How does a small helical protein grip a surface where oily side chains and charges sit side by side? Our target, an HTH CENPB-type domain-containing protein from Leotiomycetes, presents methionines and aromatic rings among arginines and acids. A binder has to cover nonpolar surface without stranding charged groups away from water.

The target sequence: MNSNNQEARILLAIEAIHKDKKLSIRKAAMLYNIPRTTLRHRMEGLPLRTETRANRHNITELEEEVIVQYILDMDLRGFPPKLKNVEDMANDILESRGAKRVGKLWAHRFVKRRIELKTRFSRSGFD

The starting binder, 63 residues long, meets it with two helices: SEEMLRALMEVKPLEEERIEALRGKNSGEEVFSLLDILEYVFERMIERELRRMERERRRGRPQ

Computed backbone of the complex, before any changes:
């Protein structure tokens, strides 16, 4: 039986995440008994296969889909997000990959542009 | 609020079936990177709500 210090567990967790695209950082941290933030920090410091040479400054189409689904899900649960929450989510995404924050009008333009969101934000509650 | 925190913890902004559909449009590397980003984003959202709840508790103001 090999020793299981934290460093070894971190390396095993990273390898498991790379091998199994369904395995999240959260689940891997739980499975290997390491702090989630430690694992995430180590993954940010590694040359990842998915790392691009220039982080995109704009929210990608894929990331936009995630934001839309979050808004719809929280709204359905009785906690409709406000424009500030949408902006915060977009900026968290950008921060995670080292990109510059969105402009002040980004969230407003985003919710007007997406038809799934148009009726939820058109008259109410953003000022 | 405790109800909002529960909702945040139960939200699945990108389920496995949705991820598989997105892989048909995007590279596997982009989807993989997105999943890592989502973990970070939701952790931040939960932390913000926890800080708000802790502040309210320490100030003794009812909500």
């Amino acid at each position: 039986m090999n020793s299981n210090n934290q460093e070894a567990r971190i390396l095993l967790a990273i390898e498991a995440i790379h091998k199994d695209k369904k395995l999240s950082i959260r689940k891997a941290a739980m499975l290997y008994n390491i702090p989630r933030t430690t694992l995430r920090h180590r993954m940010e410091g590694l040359p990842l296969r998915t790392e691009t040479r220039a982080n995109r400054h704009n929210i990608t189409e894929l990331e936009e889909e995630v934001i839309v689904q979050y808004i719809l899900d929280m709204d359905l649960r009785g906690f409709p997000p406000k424009l500030k929450n949408v902006e915060d989510m977009a900026n968290d995404i950008l921060e995670s990959r080292g990109a510059k924050r969105v402009g002040k009008l980004w969230a407003h333009r985003f919710v007007k542009r997406r038809i799934e969101l148009k009726t939820r934000f058109s008259r109410s509650g953003f000022d | 609020s405790e109800e909002m925190l529960r909702a945040l913890m139960e939200v699945k902004p990108l389920e496995e079936e949705r991820i598989e559909a997105l892989r048909g449009k995007n590279s596997g590397e982009e989807v993989f990177s997105l999943l890592d980003i989502l973990e970070y984003v939701f952790e931040r959202m939960i932390e913000r709500e926890l800080r708000r709840m802790e502040r309210e508790r320490r100030r003794g103001r009812p909500q």

All structures and binding effects described here come from a structure prediction model, with no laboratory measurement behind them. Each trial alters the parent sequence, meaning the best design so far, and is compared with it. Replacements are always in the binder.

What happens with E3P and F32E? Binder E3, on the first helix, rests on target F79, while F32, on the second, lies against target I17 and K21. The result is a predicted gain, and both replacements join the parent sequence. P3 still meets F79, and E32 finds no lasting partner. Proline may suit the start of a helix, but the credit cannot be divided.

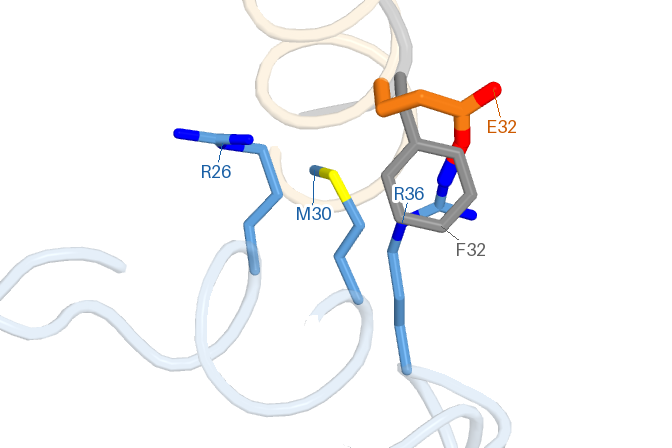
F32E near target R26, M30 and R36, with the old binder overlaid on the new pose, the old side chain gray, the new one orange and target residues blue. Throughout, dashed lines are the polar contacts of just the one model drawn; a bond that most other predictions lack is treated as absent in the text.

How do I37T and Y40H fare on the second helix? I37 touches target I93, and Y40 leans on target S96 while hydrogen-bonding to E95. The variant ranks far worse. The binder shifts, T37 only grazes the target, and H40 holds no stable contact. Losing the tyrosine's reach is a plausible cause, though either change could contribute.

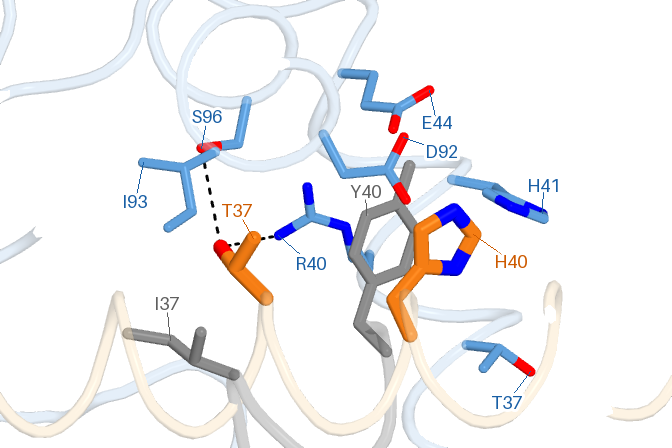
Y40H and I37T near target R40, D92, I93 and S96.

What about E10P with R18Y on the first helix? E10 forms a salt bridge with target R77, and R18 brushes target E65 and Q69. This pair brings a large predicted loss. Y18 settles against Q69, but the bridge disappears, the pose moves, and binder A7 and L8 leave target M74. Proline lacks the backbone NH that a helix uses, so it may distort this stretch.

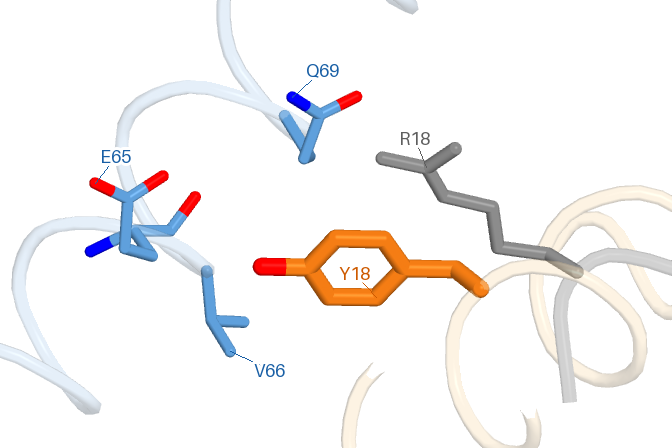
R18Y beside target E65, V66 and Q69.

Where do R18P and E30R lead? R18 again starts in faint contact with target E65 and Q69, while E30 on the second helix has no regular partner. The variant is far inferior by the score. P18 sits against Q69 and R30 skims target L62, so the contacts do not explain the drop. Proline within a helix is again a suspect.

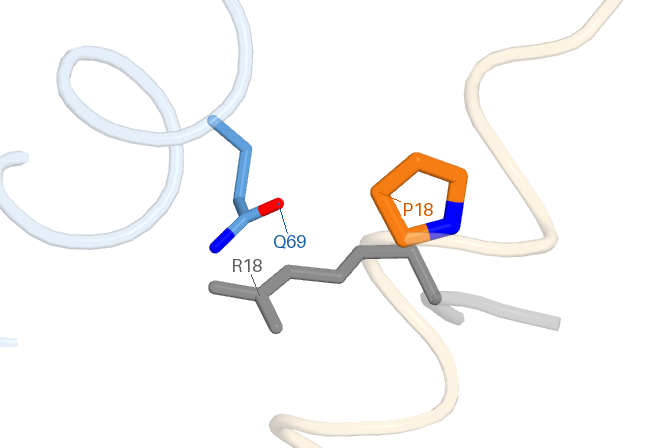
R18P beside target Q69, with the old binder overlaid on the new pose.

What if N26I accompanies I37T? N26, in the binder's loop, grazes target L62, and I37 rests on target I93. The combination is predicted to be advantageous and is carried forward. Both positions keep those contacts, while binder E32 and E39 gain salt bridges to target R26 and R36, respectively. Neither replacement is isolated, but threonine can evidently be accommodated, which points toward Y40H in the earlier loss.

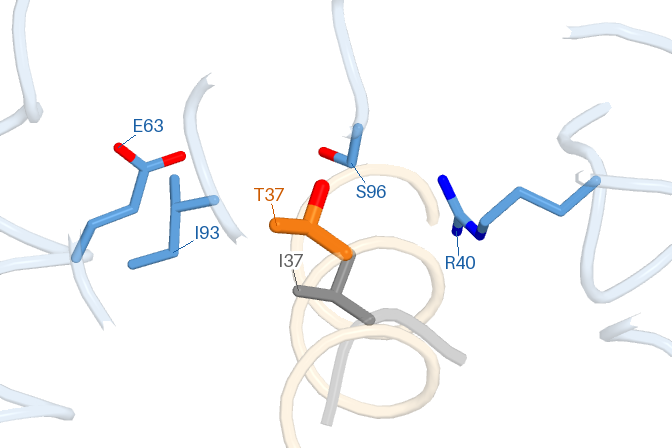
I37T among target R40, E63, I93 and S96.

What does Y40N do alone? In this parent sequence, the binder's tyrosine lies against target R40 and S96. The variant ranks worse. N40 scarcely reaches S96, and a new salt bridge from binder R44 to target E95 does not compensate. The large ring probably covers surface that a short amide cannot.

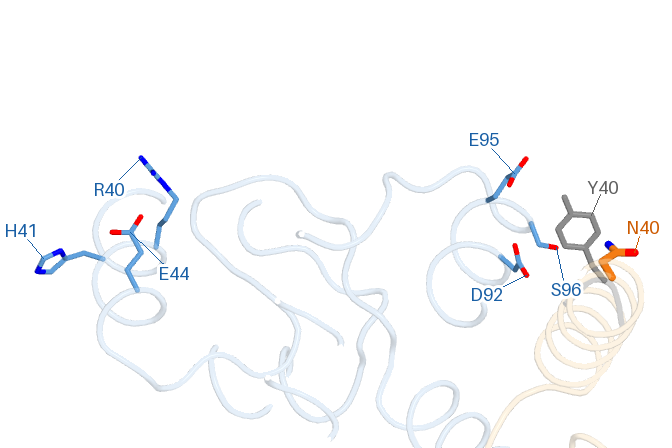
Y40N near target R40, E95 and S96.

How does the binder take M4E with V41A? M4 on the first helix touches target F79, and V41 on the second nestles against target M89, D92 and I93. The pair is predicted to be severely damaging. No reliable pose emerges, so new contacts cannot be read. Removing nonpolar packing from both helices at once may be responsible.

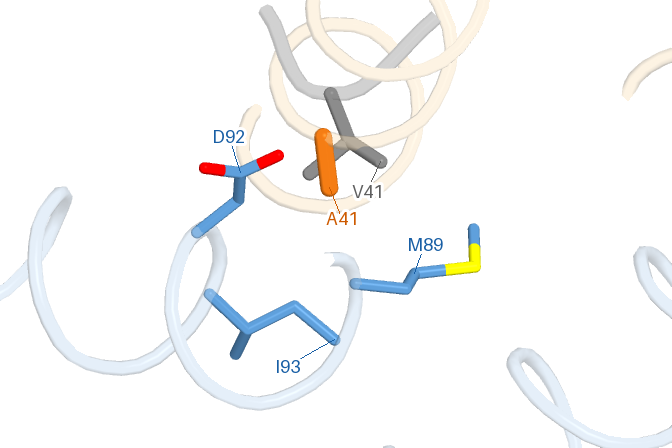
V41A with target M89, D92 and I93.

Do L22V and R48K make a difference? L22 on the first helix touches target L62, and R48 on the second forms salt bridges with target D88 and D92. There is a predicted loss. V22 keeps L62, but K48 bridges only to D92. Arginine's broad charged group may span the acids better, although the smaller valine could also matter.

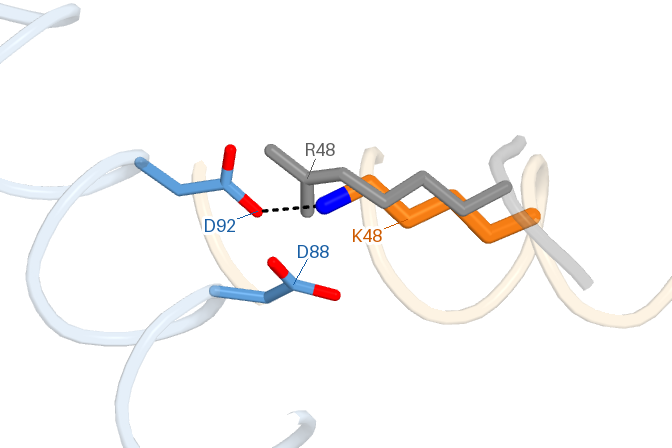
R48K facing target D88 and D92.

What comes of E15L? This first-helix glutamate has no consistent contact with the target. The replacement yields a large predicted gain and enters the parent sequence. L15 lies against target Q69 and Y70. Elsewhere, binder I19 takes up target V66 as binder L38 leaves it, and binder D36 bridges to target R36. Leucine likely gives the tyrosine ring a nonpolar neighbor that is much easier to bury than a carboxylate.

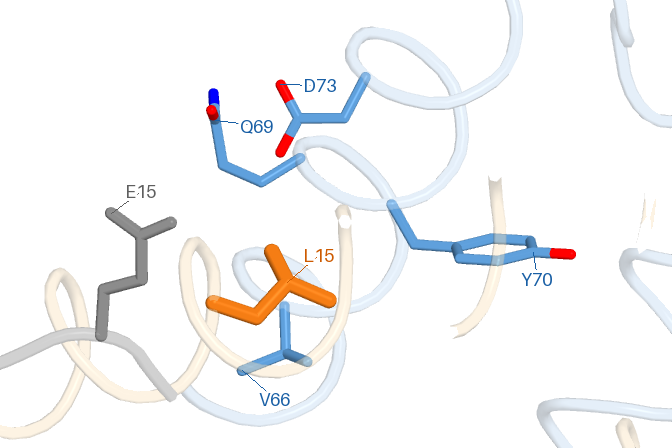
E15L near target V66, Q69, Y70 and D73, with the old binder overlaid on the new pose.

How does A7T compare? This first-helix alanine sits among target M74, R77 and F79. Threonine is predicted to be tolerated, ranking about level, and is not adopted. It touches the same residues, although binder L8 loses target Y70. The site seems to have room for a little more bulk without rewarding it.

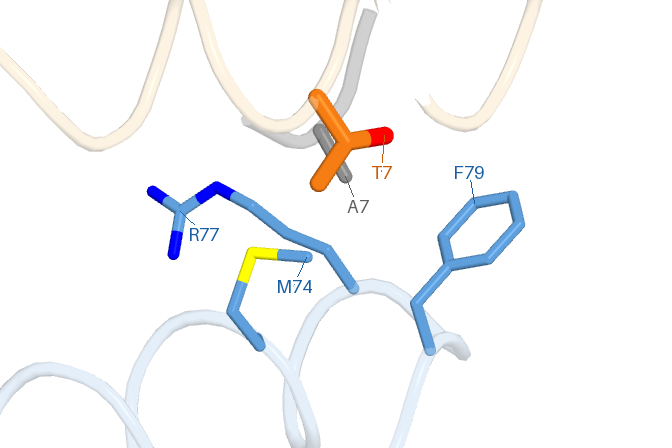
A7T among target M74, R77 and F79.

And S33N? The serine, on the second helix, has no settled partner on the target. The ranking is essentially unchanged, so serine stays. N33 only brushes target R49, suggesting a position at the fringe of the interface.

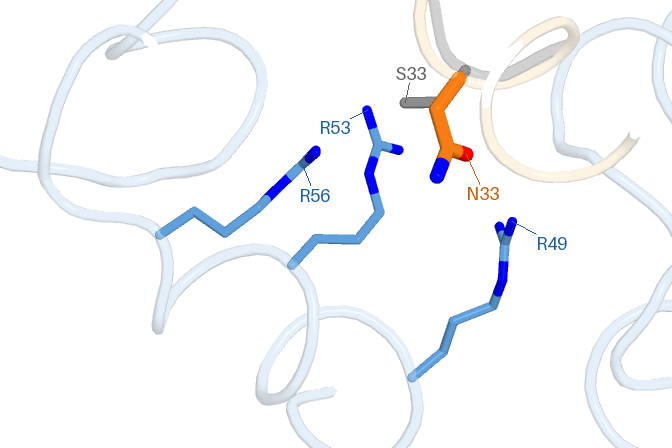
S33N near target R49, R53 and R56.

What is the effect of M4F? The binder's methionine now rests on target M74 and F79. The variant ranks about the same and is set aside. F4 keeps both partners, while the pose shifts and binder E32 and D36 lose their bridges to target R26 and R36. Either hydrophobic side chain appears to serve this patch.

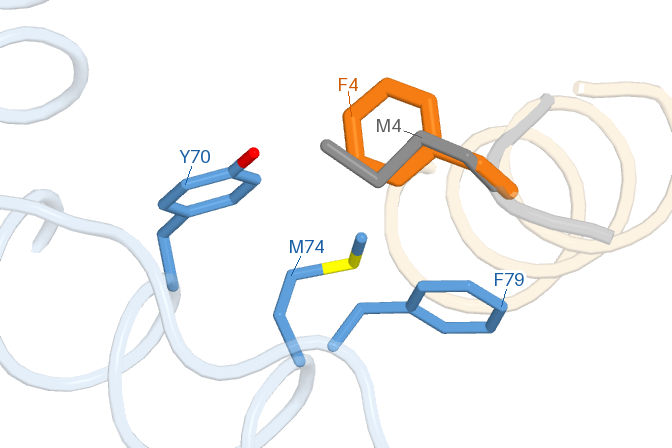
M4F near target Y70, M74 and F79, with the old binder overlaid on the new pose.

What follows from V11R with V41S? V11 on the first helix fits against target D73, M74 and R77, and V41 against target M89, D92 and I93. The design ranks far worse, and the model cannot place it with confidence. Arginine may crowd its site and repel R77, while serine offers little nonpolar surface, but their shares are unknown.

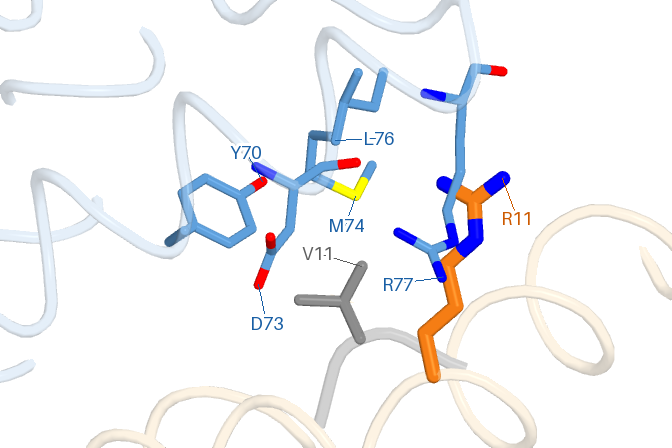
V11R near target D73, M74 and R77, with the variant overlaid on the earlier design's pose.

Does pairing M4F with E20K change things? M4 contacts target M74 and F79, whereas E20, farther along the same helix, has no stable contact. The predicted effect is neutral, and neither is kept. F4 retains the methionine's partners and K20 stays unengaged, so its charge probably matters little. The bridges to target R26 and R36 again drop away.

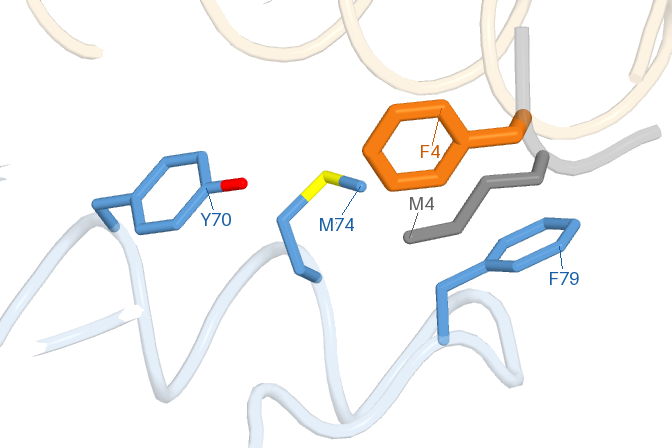
M4F with target Y70, M74 and F79.

How about M4F with R44K? M4 starts on the same target patch, and R44 on the second helix lies against target D92. This variant is roughly even by the score, leaving the parent sequence in place. Both new side chains preserve the old contacts, suggesting that either long, positive residue can sit beside the aspartate.

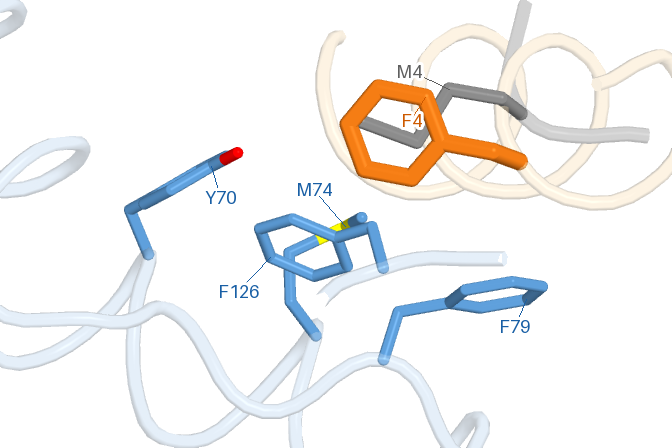
M4F near target Y70, M74, F79 and F126.

What does the charge reversal E32R do? Binder E32 touches target S24 and forms a salt bridge with target R26. It is predicted to be tolerated, with no real change in rank, and is not retained. R32 has no persistent contact, and binder D36 loses its bridge to target R36. These bridges may contribute little because water competes for the charges.

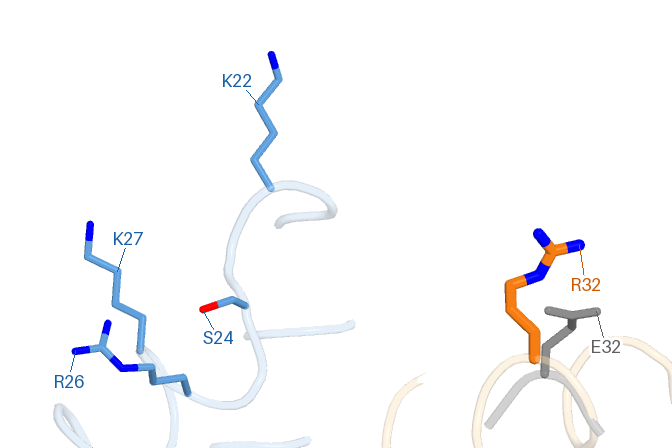
E32R near target K22, S24, R26 and K27.

What does V41G do on its own? The binder's valine contacts target M89, D92 and I93. Glycine is inferior by the score. G41 only grazes D92, and binder L8 and F42 lose target Y70. Lost packing and a more flexible helix are likely reasons. The drop is milder than in the paired trials at this position, hinting that M4E and V11R added damage of their own.

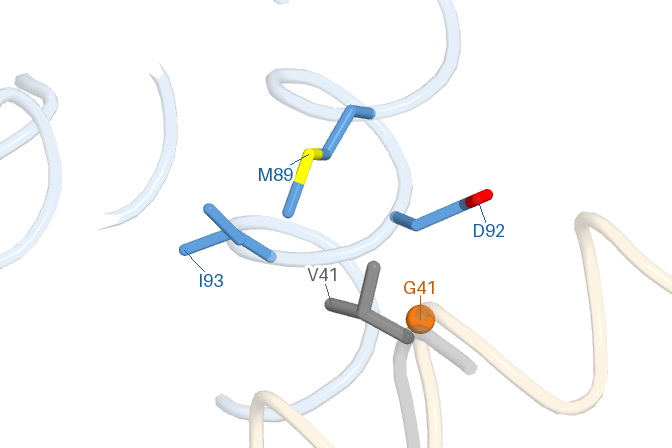
V41G with target M89, D92 and I93.

The best design of the series carries E3P, E15L, N26I, F32E and I37T. It ranks far better than the start, and its interface is predicted with confidence.

Its sequence: SEPMLRALMEVKPLLEERIEALRGKISGEEVESLLDTLEYVFERMIERELRRMERERRRGRPQ

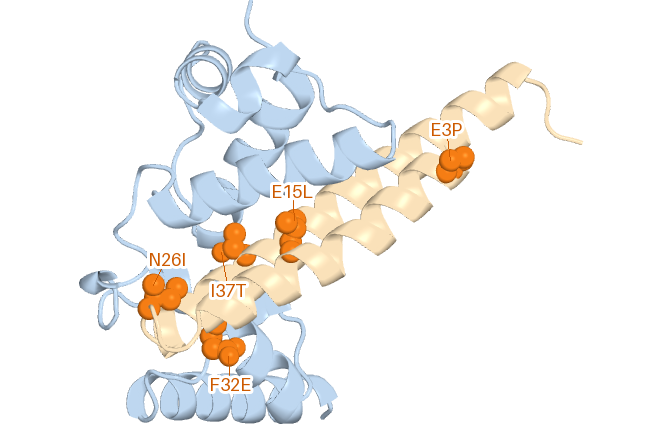
The whole final complex, with the target pale blue, the binder pale orange and side chains that differ from the start as orange spheres.

The predictions favor a nonpolar face along the binder's first helix, where M4, A7, L8, V11 and L15 cover the target from Q69 and Y70 through M74 to F79. Leucine at 15 has the clearest individual support. Position 4 accepts methionine or phenylalanine, and position 7 alanine or threonine. On the second helix, they favor valine at 41 against target M89 and I93, and tyrosine at 40 beside target E95 and S96.

Among the binder's charges, E10 facing target R77 and R48 facing target D92 look worth keeping, although each was changed only alongside another replacement. Position 44 accepts lysine, and the charge at 32 seems unimportant. The predictions argue against shrinking positions 40 or 41 and, on the evidence of paired changes, against charges at 4 or 11 and proline in the interior of the first helix.